A tyrosine on one strand of the target, a surface-adhesin protein E-like domain-containing protein from Desulfuromonadia, met both CDR1 and CDR3 of the starting nanobody. All structures here were computed, and changes in binding reflect how a structure predictor rated each interface, not measurements.

Target: MKRSWGIWALTAALTIMAPSAVPVSPAYAADDQWVLLDEDPSTSRYYYDTTSIVQDDEDSVTVRTKAVYTAEGKADALDTIGHPKGFEDLADTNFYYTINCSDDMSRLEKVVHRDSTGRTIKEYLLAGKTPWEQIEADTRMSLLRDAVCD

Starting nanobody: QLQLVESGGGLVQPGGSLRLSCEASGFTSDYWITGWYRQAPGKQRELVAFITDEGNTKYADSVKGRFTISRDNAKNTVYLQMNSLRPEDTAIYYCAKILPFVSYRDDDSKRYWGKGTPVTVSS

That tyrosine was Y124, with numbering sequential along each chain rather than by an antibody scheme. Each step mutated the parent sequence, the best nanobody so far.

## Step 1: T28D and K110F

Binder T28 grazed target G128 and K129, and K110 formed a salt bridge with target E133. The variant was predicted to bind about as tightly and was not kept. In a shifted pose, D28 paired with target K129 and F110 lay against target L108, so gains may have offset the lost bridge.

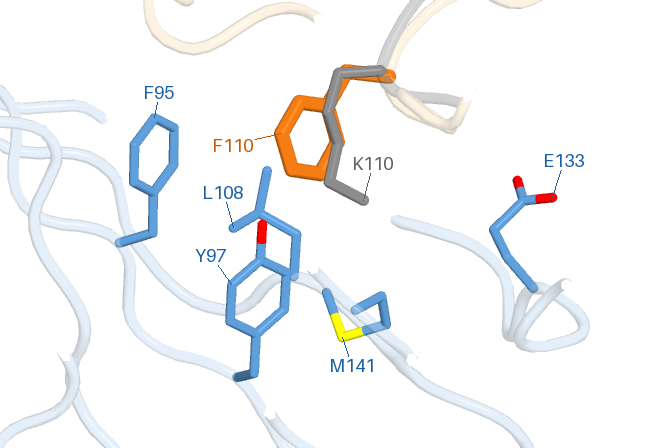
K110F, old side chain gray and new orange, with target L108, E133 and M141 in blue. Dashes in these pictures mark polar contacts in a single prediction; only those that persist from model to model count as bonds in the text.

## Step 2: E54F and I98Y

E54 in CDR2 formed a salt bridge with target K122, while I98 in CDR3 had no lasting contact. This pair was expected to give a stronger binder and entered the parent sequence. F54 settled against target P84, F87 and K122, and Y98 hydrogen-bonded to the target T80 backbone. Either the nonpolar packing or the new bond could explain the gain.

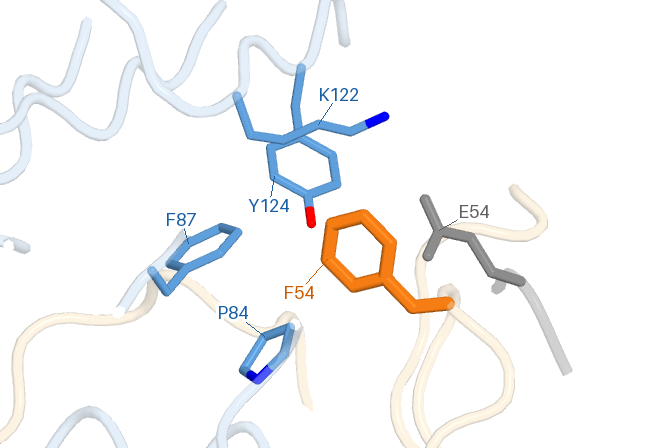
E54F with target P84, F87, K122 and Y124.

## Step 3: W32Y, F101V and D108E

Binder W32 brushed target P131, F101 contacted target L108, V111, Y124 and L126, and D108 had no steady partner. Predicted to bind more tightly, the variant became the parent sequence. Y32 made only light contacts, V101 fitted against target F95 and V111, and E108 formed a salt bridge with target R140. Glutamate's longer reach may have helped, though no mutation was isolated.

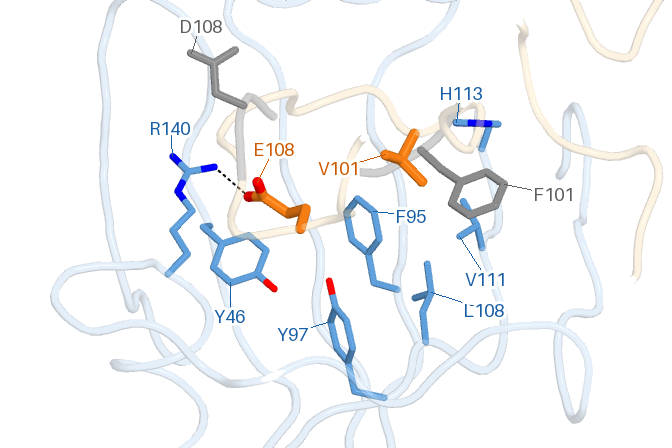
F101V and D108E with target F95, V111 and R140.

## Step 4: T52L and K58N

In CDR2, T52 lightly touched target I81 and G82, and K58 grazed target D79. The result was expected to be a much weaker binder and was dropped. Both replacements remained marginal, but binder F54 lost target P84 and Y98 lost its hydrogen bond, suggesting an indirect disturbance.

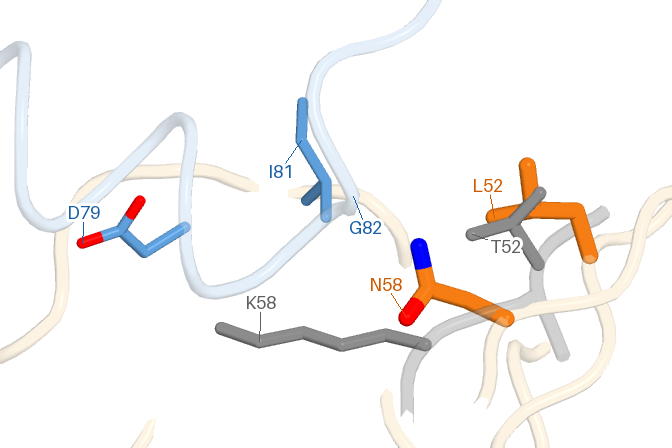
T52L and K58N with target D79, I81 and G82.

## Step 5: F54W, N56T and K110N

Binder F54 lay against target P84, F87 and K122, N56 skimmed target G82 through K85, and K110 rested on target E133. Weaker binding was predicted, so the parent sequence stood. W54 met target I81, P84 and Y124, T56 met target G82, and N110 disengaged. Binder Y98 again lost its hydrogen bond, perhaps displaced by the bulkier ring at 54.

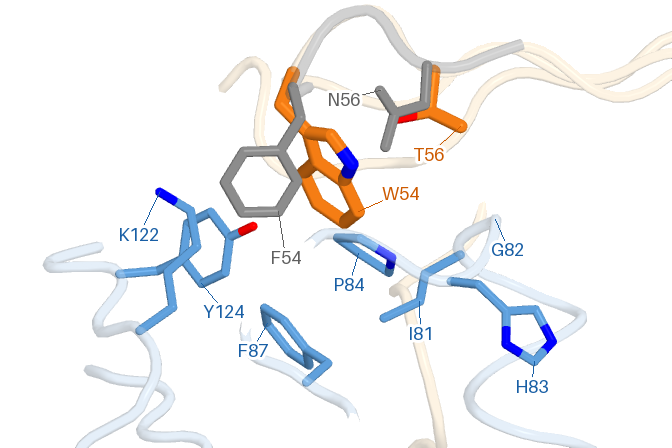
F54W and N56T with target I81, G82, P84 and Y124.

## Step 6: K58S, R105Q and D107L

Binder K58 brushed target D79, R105 formed salt bridges with target D38 and D40, and D107 contacted target T139 and R140. The variant was predicted to bind more weakly and was set aside. The pose shifted, leaving S58 free and Q105 and L107 with only glancing contacts. Losing charge pairing with the acidic strand probably contributed.

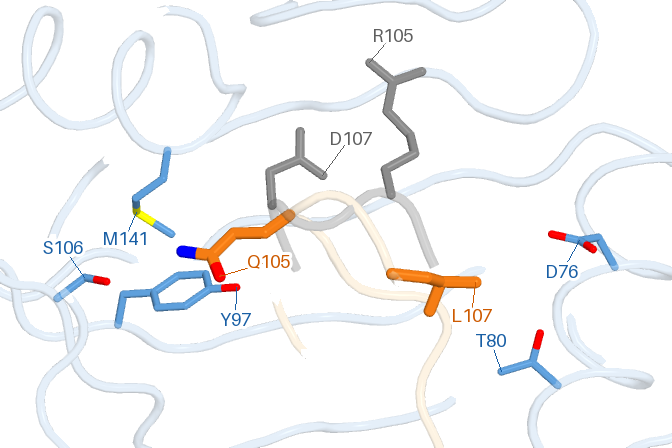
D107L and R105Q with target D76, T80 and M141, the old binder laid onto the new pose.

## Step 7: D53N and Y112F

Binder D53 hydrogen-bonded to target Y124, and Y112 to target E133. A far weaker binder was expected, and neither mutation was kept. No reliable pose emerged. Phenylalanine lacks the bonding hydroxyl and asparagine lacks aspartate's charge, so either bond may have suffered.

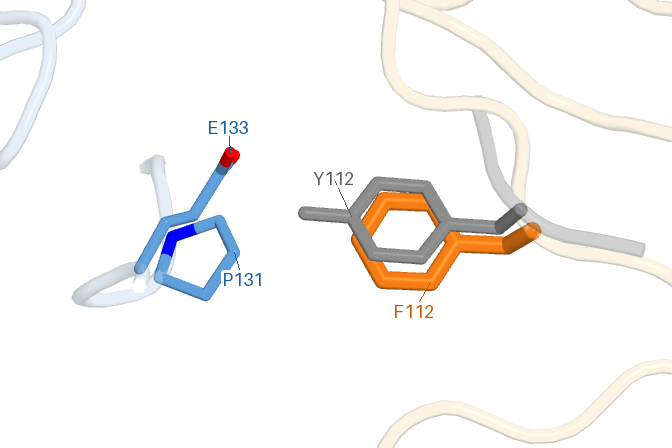
Y112F with target P131 and E133.

## Step 8: Y31F

Y31 in CDR1 rested against target Y124 and L126. Removing its hydroxyl was predicted to weaken binding, so tyrosine stayed. F31 kept both partners and added target K129, leaving the loss unexplained.

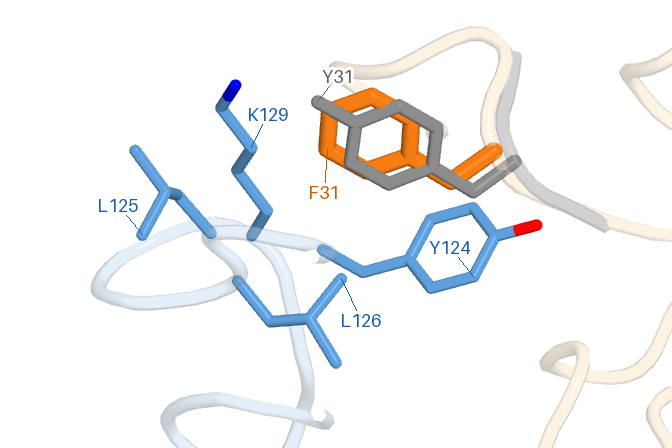
Y31F with target Y124, L126 and K129.

## Step 9: F54W, K58Y and K110N

Binder F54 contacted target P84, F87 and K122, K58 grazed target D79, and K110 touched target E133. This combination was predicted to bind far more weakly and was discarded. Its pose was too uncertain to read. F54W and K110N had also featured in step 5, casting suspicion on the pair without separating them.

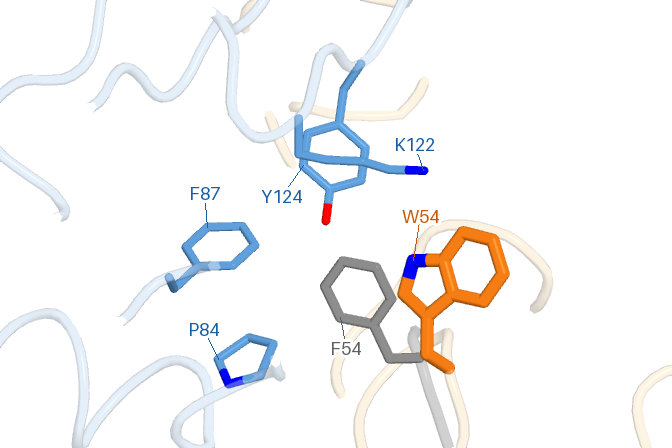
F54W with target P84, F87 and K122, the variant laid onto the earlier design's pose.

## Step 10: P100Y and D107L

Binder P100 sat on target Y124, its backbone bonded to target H113, while D107 bonded to the target R140 backbone. Expected to be a much weaker binder, the variant was dropped. It could not be placed with confidence. Proline may shape CDR3, and leucine cannot replace aspartate's polar interactions.

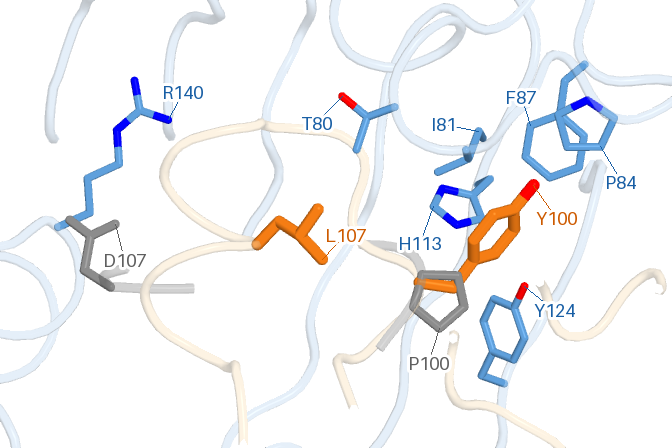
P100Y and D107L with target H113, Y124 and R140.

## Step 11: Y112D

Y112 in CDR3 hydrogen-bonded to target E133. The mutant was predicted to bind more weakly and was not retained. D112 found no stable partner, plausibly because it is short and shares the glutamate's charge.

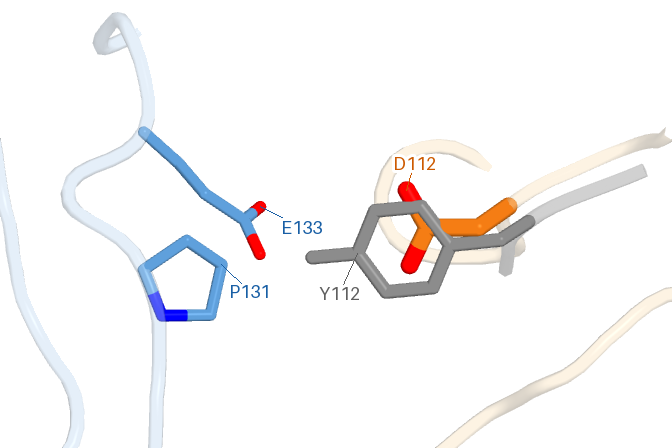
Y112D with target P131 and E133.

## Step 12: V102G

V102 in CDR3 pressed against target Y69, A77, I81 and T93. The glycine variant was expected to be a stronger binder and became the parent sequence. G102 only skimmed that surface, while binder P100 gained target I81. Removing the branched side chain may have let the loop seat better.

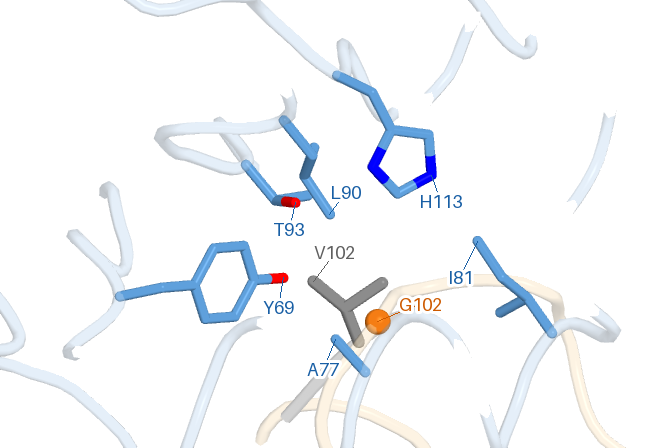
V102G with target Y69, A77, I81 and T93.

## Step 13: Y31F and V101F

Binder Y31 contacted target Y124 and L126, and V101 met target F95 and V111. With weaker binding predicted, both mutations were dropped. F31 added target K129 and F101 added target L108, but binder L99 lost target L126 and P100 lost target I81. The larger ring may have crowded CDR3, although Y31F alone had already been unfavorable.

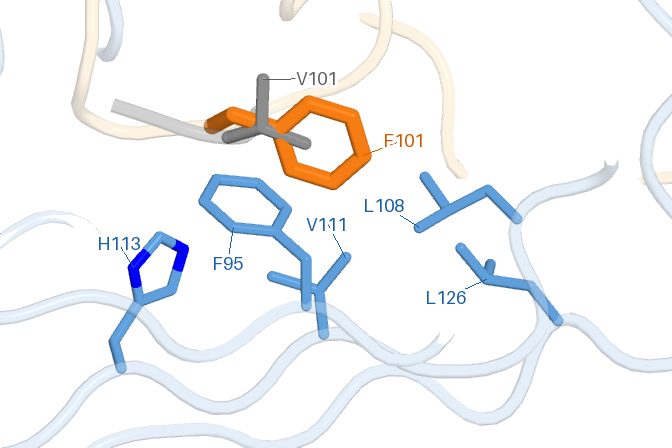
V101F with target F95, L108 and V111.

## Step 14: T34A

T34 in CDR1 had no consistent target contact. The alanine variant was expected to be a weaker binder and was set aside. A34 had none either, so the contacts offered no explanation. Threonine might support the nanobody's own structure.

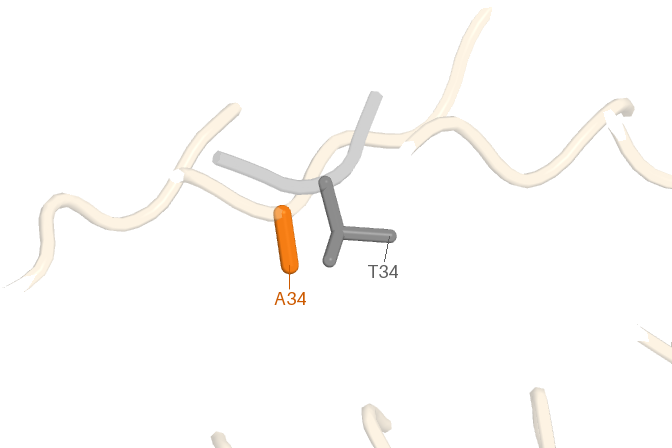
T34A, with no target residue near enough to draw.

## Step 15: L99F

L99 in CDR3 leaned on target L126. Much weaker binding was predicted, and leucine stayed. F99 kept that partner and added target T130. The contacts did not account for the drop, though a rigid ring might strain the loop.

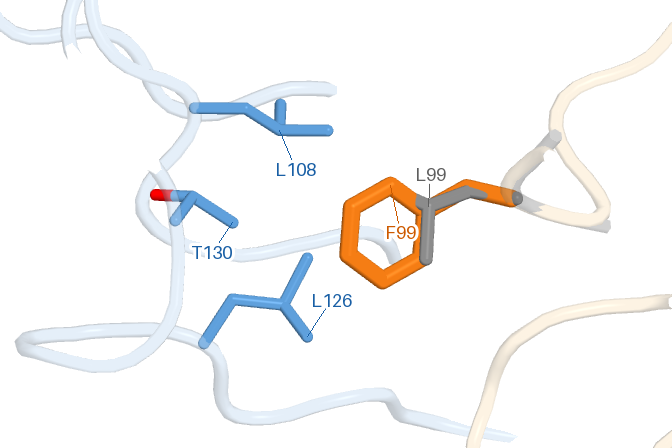
L99F with target L108, L126 and T130.

## Step 16: Y32H

Y32 in CDR1 skimmed target K129, T130 and P131. The variant was predicted to bind far more weakly and was discarded. H32 only brushed target Y124, and binder D107 lost target T139. Tyrosine may help position the loops despite its light contacts.

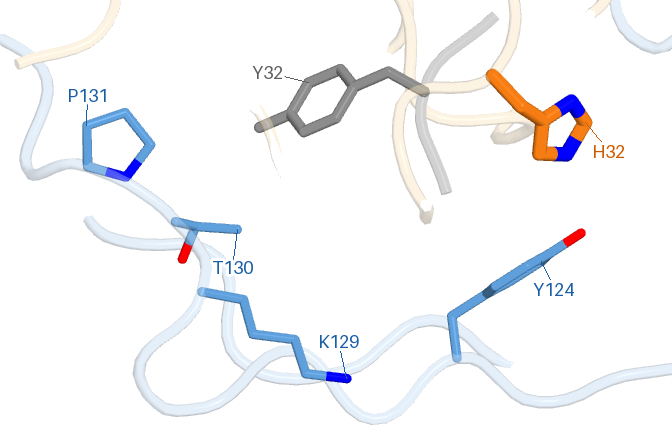
Y32H with target Y124, K129, T130 and P131.

## Step 17: Y98S

Binder Y98 lay against target T80 and hydrogen-bonded to its backbone. Serine was expected to make a much weaker binder and was not kept. S98 was apparently too short to reach, and binder P100, V101 and D107 each lost a partner, suggesting that tyrosine anchors CDR3.

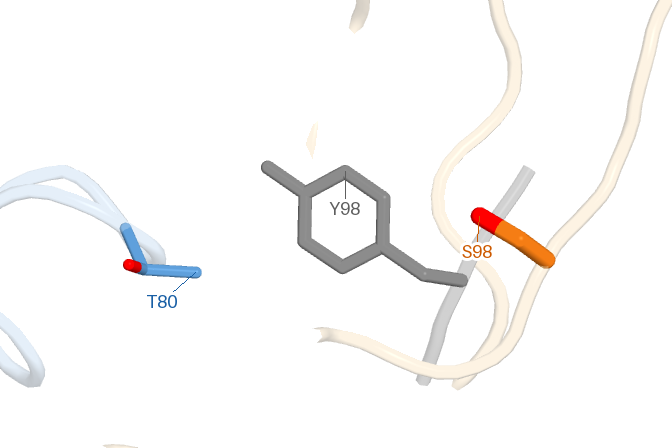
Y98S with target T80.

## Step 18: N56I

N56 in CDR2 only grazed target G82. The mutant was predicted to bind more tightly and became the parent sequence. I56 nestled against target G82 and P84, while binder D53 and F54 regained packing with target Y124 and F87, respectively. A branched nonpolar side chain probably suited this glycine and proline surface.

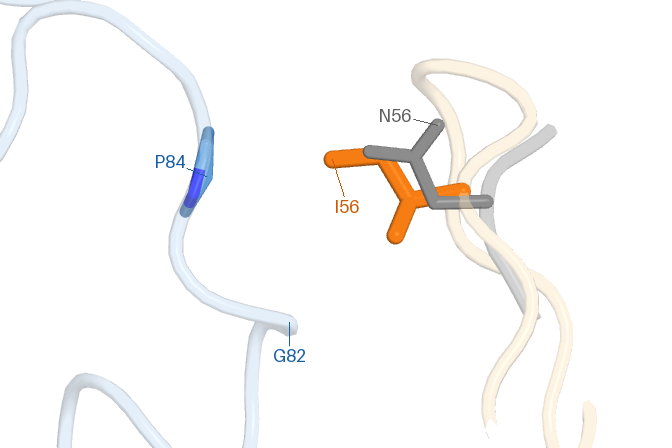
N56I with target G82 and P84.

## What the target wants

The best design came from step 18 and was predicted to bind far more tightly than the start, with a confidently modelled interface. It carried W32Y, E54F, N56I, I98Y, F101V, V102G and D108E.

Final nanobody: QLQLVESGGGLVQPGGSLRLSCEASGFTSDYYITGWYRQAPGKQRELVAFITDFGITKYADSVKGRFTISRDNAKNTVYLQMNSLRPEDTAIYYCAKYLPVGSYRDDESKRYWGKGTPVTVSS

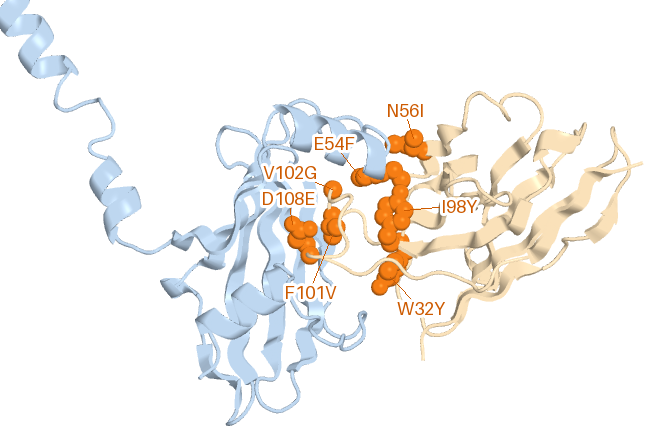
The final complex, target pale blue and binder pale orange, with side chains that differ from the start as orange spheres.

The predictions favored nonpolar binder residues F54 and I56 around target P84, and a tyrosine at binder 98 reaching the target T80 backbone. Beyond it, they favored a compact run of L99, P100, V101 and G102, and every variant introducing an aromatic ring there fared worse. Polar pairs completed the modelled interface: binder D53, R105, E108 and Y112 with target Y124, D40, R140 and E133, respectively, though only Y112 was mutated alone.

The predictions also favored keeping binder Y31, Y32 and T34, even where contact was light or absent. They argued against stripping the polar pairs, and against adding bulk simply to touch more of the target.